Researcher: The binder covers a helix and nearby loops on a DUF5615 domain-containing protein from a Chloroflexota bacterium, a surface mixing charged and hydrophobic residues.

Target: MANPEPPLYLDECVALEVGERLRRAGFDVVTAHECGALGASDEAQLELATRMGRVLVTHNARHFAPLGREWFLSGRRHAGIIIVPLCPPSEVCARVLKLLASQQLSLEDQVLWASE

Starting antibody Fv: VH: DVQLQESGPSLVKPSQTLSLTCSVTGDSVSKIVWSWIRKFPGNRLEYMGYVVNEASTYYNPSLKSRISITRDTSKNQYYLDLNSVTTEDTATYYCANIFLDYWGQGTLVTVSA VL: DIVLTQSPATLSVTPGNSVSLSCRASQSVRANLHWYQQKSHESPRLLIKAAKTLESGIPSRFSGSGSGTDFTLSINSVETEDFGMYFCQQDYRRSPTFGGGTKLEIK

Modeller: Structures and binding effects here are all predictions; no binder is made or tested. Numbering is sequential along each chain. HC and LC mark the antibody's heavy and light chains, and other residues are the target's.

Researcher: The first step changes HC Y to F at position 50, I to F at 98 and L to Y at 100. HC Y50 packs on M52, HC I98 touches L48 and M52 and hydrogen-bonds R51 through backbone, and HC L100 grazes R51.

Modeller: Binding is much less likely, by the model, and no reliable pose emerges. Larger rings at HC 98 and 100 may crowd the helix.

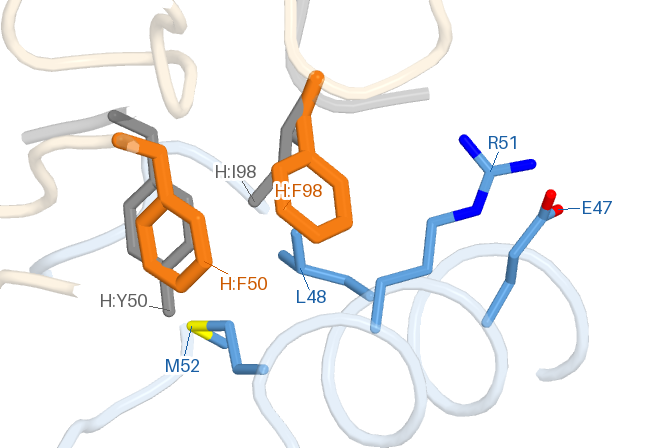
HC I98F and Y50F near target L48, R51 and M52, with old side chains gray, new ones orange and target residues blue. Dashes in these pictures mark polar contacts in a single prediction; only those that persist from model to model count as bonds in the text.

Researcher: What about HC I to T at position 32, which brushes C35, G36 and A37?

Modeller: The predicted odds barely move, so the start remains the incumbent, our running best. Threonine grazes only C35, suggesting the old contacts contribute little.

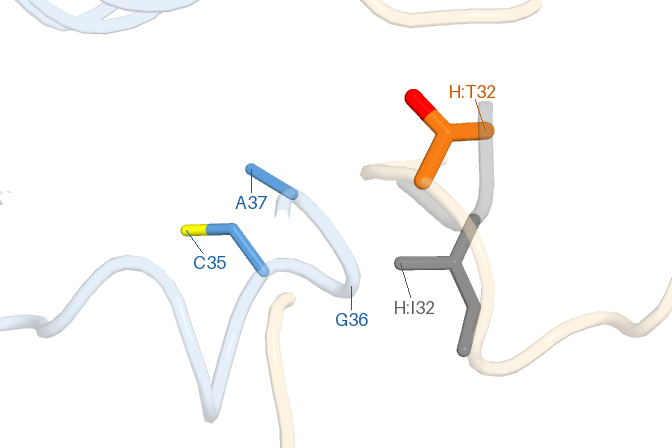
HC I32T beside target C35, G36 and A37.

Researcher: And LC R to H at position 93? The arginine pairs with E108 but sits near the like-charged R77.

Modeller: The model finds it about as likely to bind. Histidine makes no steady contact; losing an attraction and a repulsion together may cancel out.

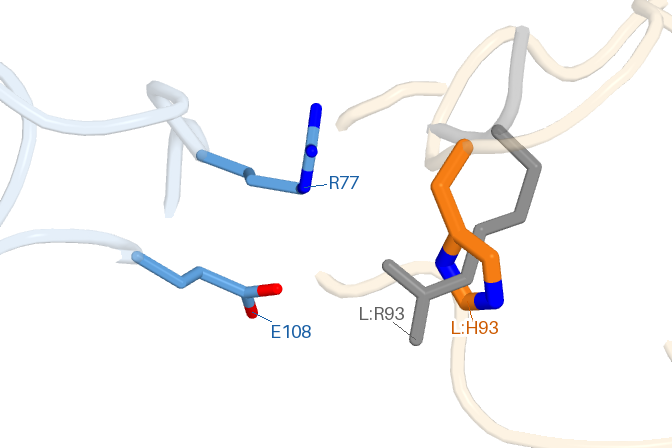
LC R93H near target R77 and E108.

Researcher: Next come HC I to A at position 98, HC F to E at 99 and LC R to Y at 30. Both HC residues touch L48 and R51, while LC R30 hydrogen-bonds the G75 and R76 backbone and pairs with D109.

Modeller: This is far less likely to bind, by the model, with no trustworthy placement. Hydrophobic packing and a salt bridge are both at stake.

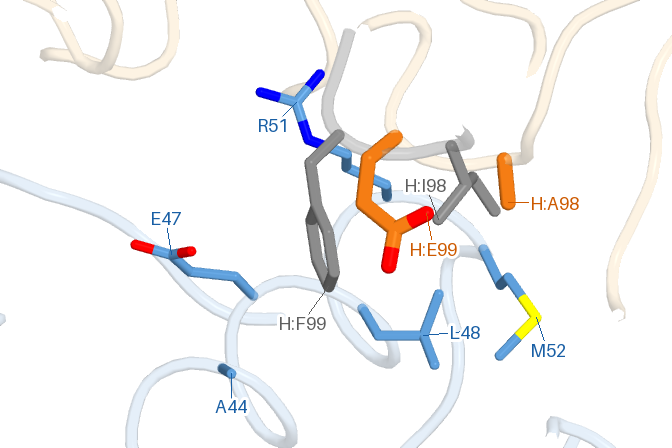
HC F99E and I98A near target E47, L48, R51 and M52.

Researcher: Take HC F to E at position 99 alone, replacing the ring against E47 and L48.

Modeller: Predicted binding is essentially unchanged. Glutamate rests against R51, whose positive charge may compensate for lost packing. The previous drop therefore probably involves the other mutations.

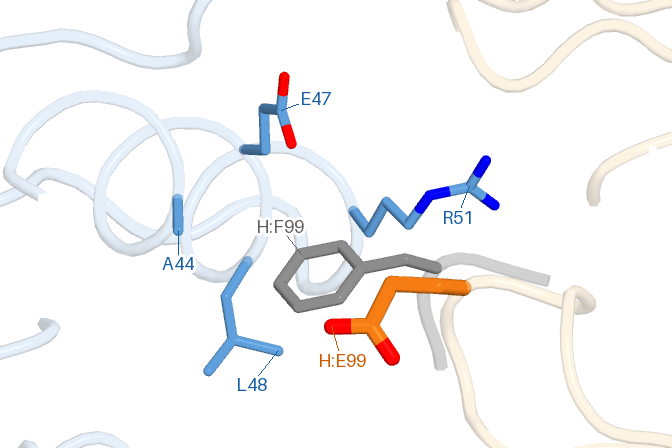
HC F99E near target E47, L48 and R51.

Researcher: HC S to D at position 30, where serine skims G36?

Modeller: It is no more or less likely to bind, by the model. Aspartate also just skims G36, apparently without a charged partner.

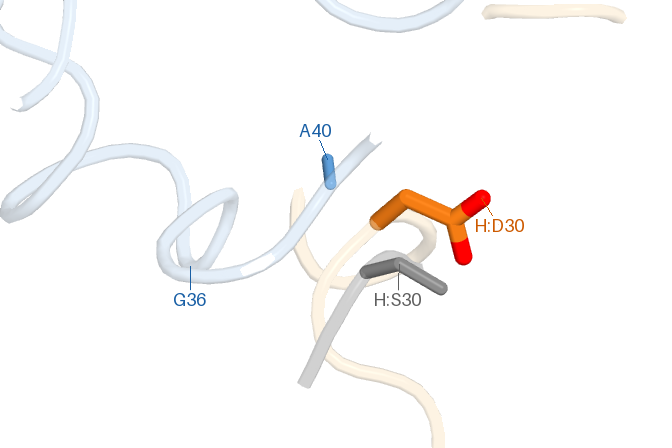
HC S30D near target G36 and A40.

Researcher: Now HC L to W at position 100, near R51, with LC R to N at 30 and Y to F at 92. LC R30 pairs with D109; LC Y92 lies against R77 and hydrogen-bonds E108.

Modeller: The model makes binding less likely and leaves the pose uncertain. The lost charge, missing hydroxyl or added bulk could each contribute.

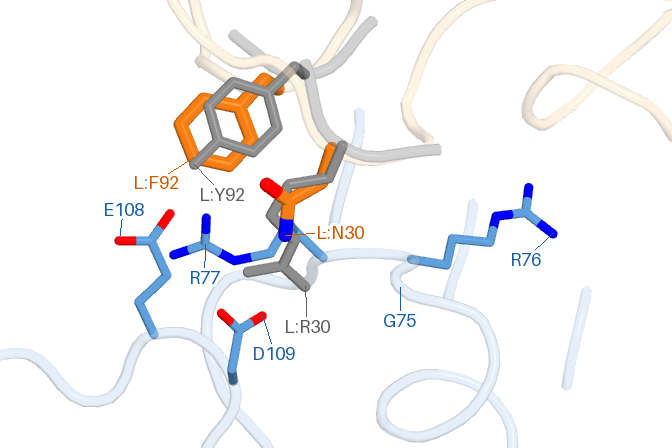
LC R30N and Y92F near target R77, E108 and D109.

Researcher: Suppose LC Y to F at position 92, beside R77 and E108, accompanies LC R to Q at 94 and HC Y to R at 50. Those two old residues both pack on M52.

Modeller: Predicted binding becomes much less likely, without a dependable pose. The new arginine might repel R51, but no mutation is isolated.

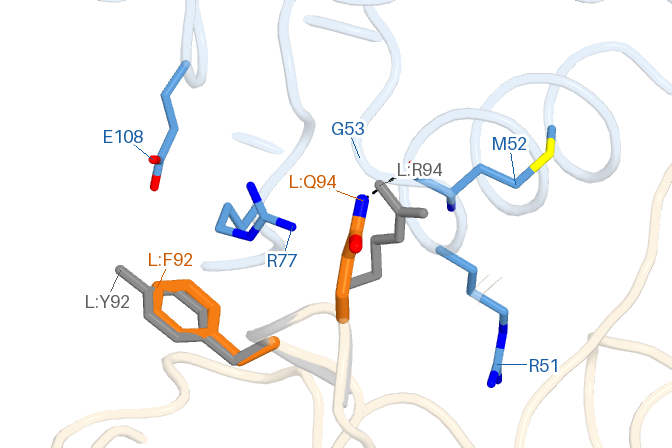
LC R94Q and Y92F near target M52, R77 and E108.

Researcher: What does HC L to Y at position 100 do alone, at the fringe of R51?

Modeller: It is less likely to bind, by the model. Tyrosine still only grazes R51, and despite new contacts elsewhere, HC I98 loses its backbone hydrogen bond to R51. The ring may displace the loop.

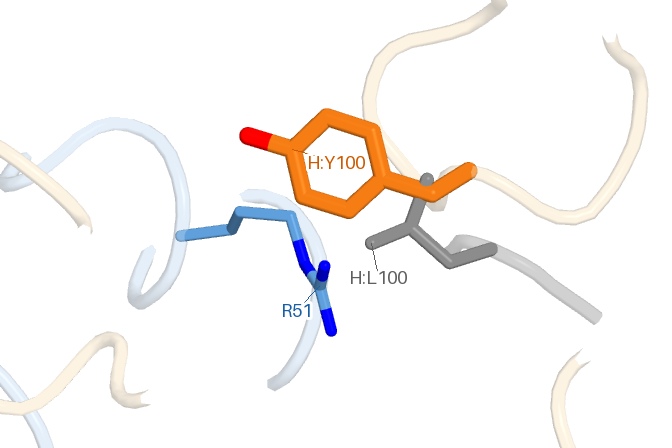
HC L100Y beside target R51.

Researcher: And HC F to L at position 99, which touches E47, L48 and R51?

Modeller: By the model, this is much more likely to bind, and it becomes the incumbent. Leucine packs only on E47, and LC Y92 loses its bond to E108, so the contacts do not explain the gain.

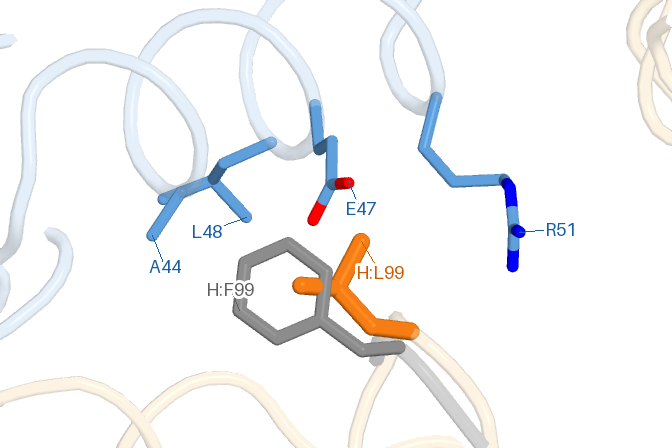
HC F99L near target E47, L48 and R51.

Researcher: On that design, consider HC I to V at position 32, HC S to T at 56 and LC Y to L at 92. The originals respectively graze C35 and G36, hydrogen-bond R54, and contact R77.

Modeller: The predicted likelihood holds steady, and the incumbent stays. Valine packs on G36 and threonine on V30. Leucine retains the packing and backbone bond with R77, suggesting no ring is needed there.

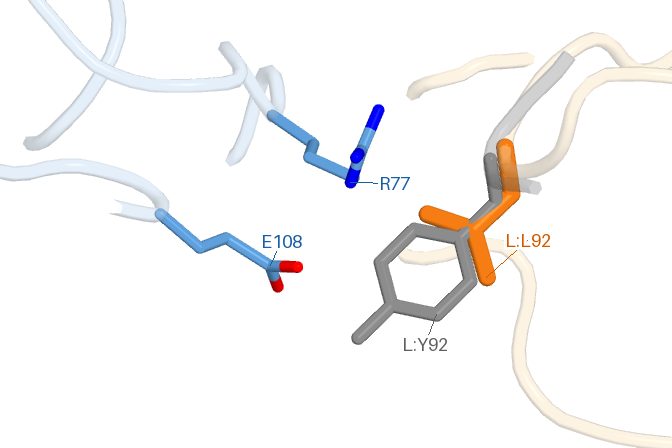
LC Y92L near target R77 and E108.

Researcher: Then HC V to D at position 33, LC R to Q at 30 and LC R to W at 93? They currently contact C35, D109 and E108, respectively.

Modeller: The model considers binding far less likely and cannot settle on a pose. Removing both salt bridges while putting a charge against C35 is plausibly costly.

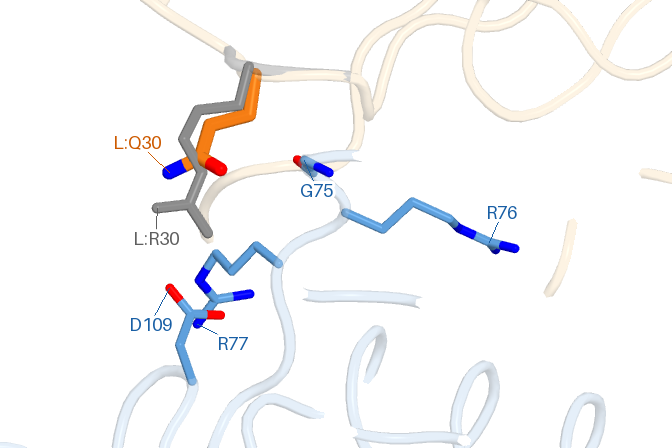
LC R30Q, overlaid on the incumbent's pose, near target G75, R76 and D109.

Researcher: How about HC I to E at position 98, HC L to Y at 99 and LC R to G at 93? The isoleucine packs on L48, R51 and M52, the leucine on E47, and the arginine pairs with E108.

Modeller: Again, much less likely to bind, by the model, with no convincing pose. Glutamate may suit the hydrophobic L48 and M52 patch poorly.

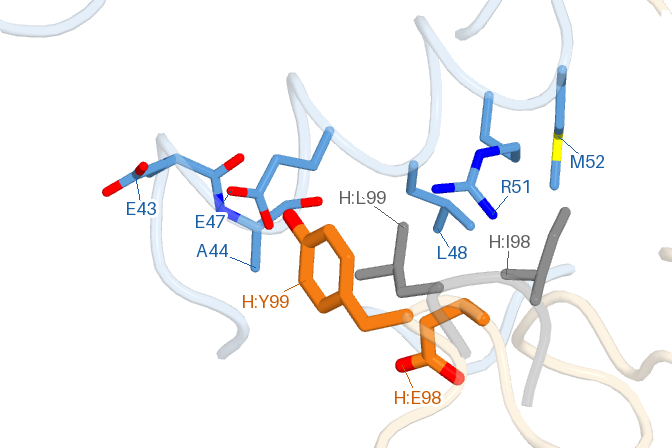
HC I98E and L99Y, overlaid on the incumbent's pose, near target E47, L48, R51 and M52.

Researcher: Another step changes HC V to G at position 33, A to E at 55 and L to F at 99. Valine touches C35, alanine nothing steadily, and leucine E47.

Modeller: This is more likely to bind, by the model, and takes over as incumbent. Neither glycine nor glutamate makes steady contact, but phenylalanine covers A44, E47 and L48. Some contacts elsewhere disappear, while HC I32 gains a backbone bond to C35 and packing on A37 and L48. Glycine may let that loop settle closer, though its effect is not isolated.

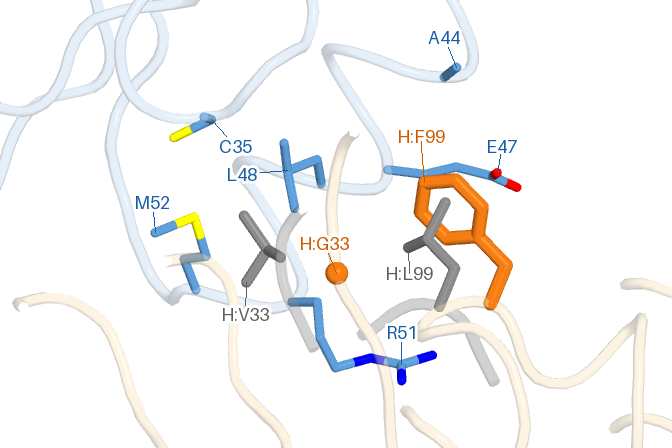
HC L99F and V33G near target C35, A44, E47 and L48.

Researcher: What of LC R to D at position 30, D to S at 91 and R to Y at 93? These form salt bridges with D109, R51 and E108, respectively.

Modeller: Binding is far less likely in the prediction, and the pose is unresolved. All those charge pairs are removed, and the new aspartate may repel D109.

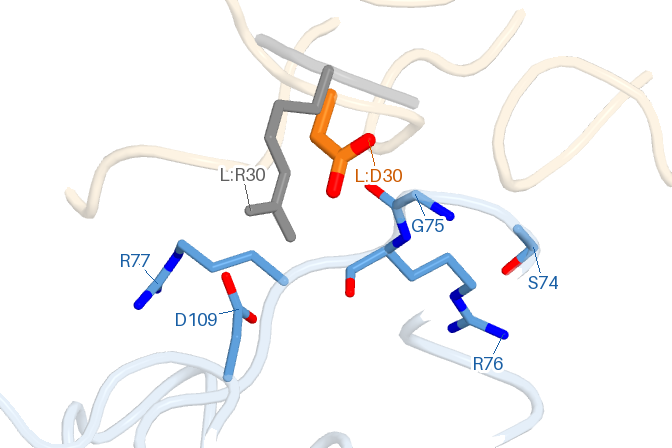
LC R30D, overlaid on the incumbent's pose, near target G75, R76 and D109.

Researcher: Which design is best overall?

Modeller: The incumbent, which has a confidently modelled interface and is much more likely to bind than the start, by the model. With HC F99 restored, only HC G33 and E55 differ.

Final design: VH: DVQLQESGPSLVKPSQTLSLTCSVTGDSVSKIGWSWIRKFPGNRLEYMGYVVNEESTYYNPSLKSRISITRDTSKNQYYLDLNSVTTEDTATYYCANIFLDYWGQGTLVTVSA VL: DIVLTQSPATLSVTPGNSVSLSCRASQSVRANLHWYQQKSHESPRLLIKAAKTLESGIPSRFSGSGSGTDFTLSINSVETEDFGMYFCQQDYRRSPTFGGGTKLEIK

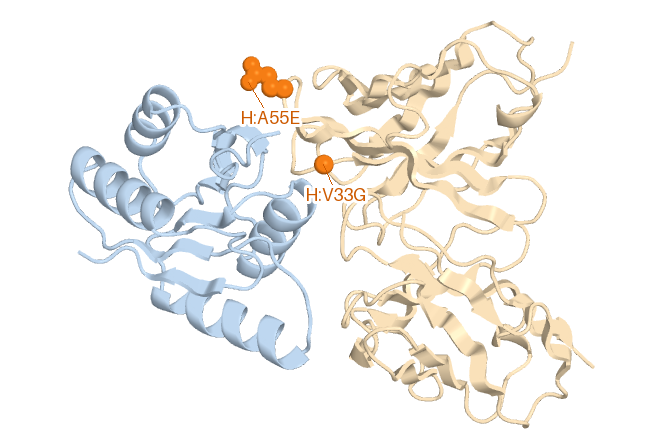
The final complex, with the target pale blue, the binder pale orange and changed side chains as orange spheres.

Researcher: What does this target want?

Modeller: The predictions favor hydrophobic side chains at HC 32, 98 and 99 against the helix carrying L48 and R51, with HC V52 on C35 and M52. At HC 99, leucine is preferred in the starting background, while phenylalanine fits alongside HC G33 and E55.

Around that core, the favored design pairs LC D91 with R51, LC K49 with E47 and LC R30 with D109, and bonds to the backbone of the G75 to R77 loop. LC 92 and 93 tolerate some change.

The predictions argue against tyrosine at HC 100. Every step replacing LC R30, HC I98 or HC Y50 also lowers predicted binding, so keeping them is prudent, although none is changed alone.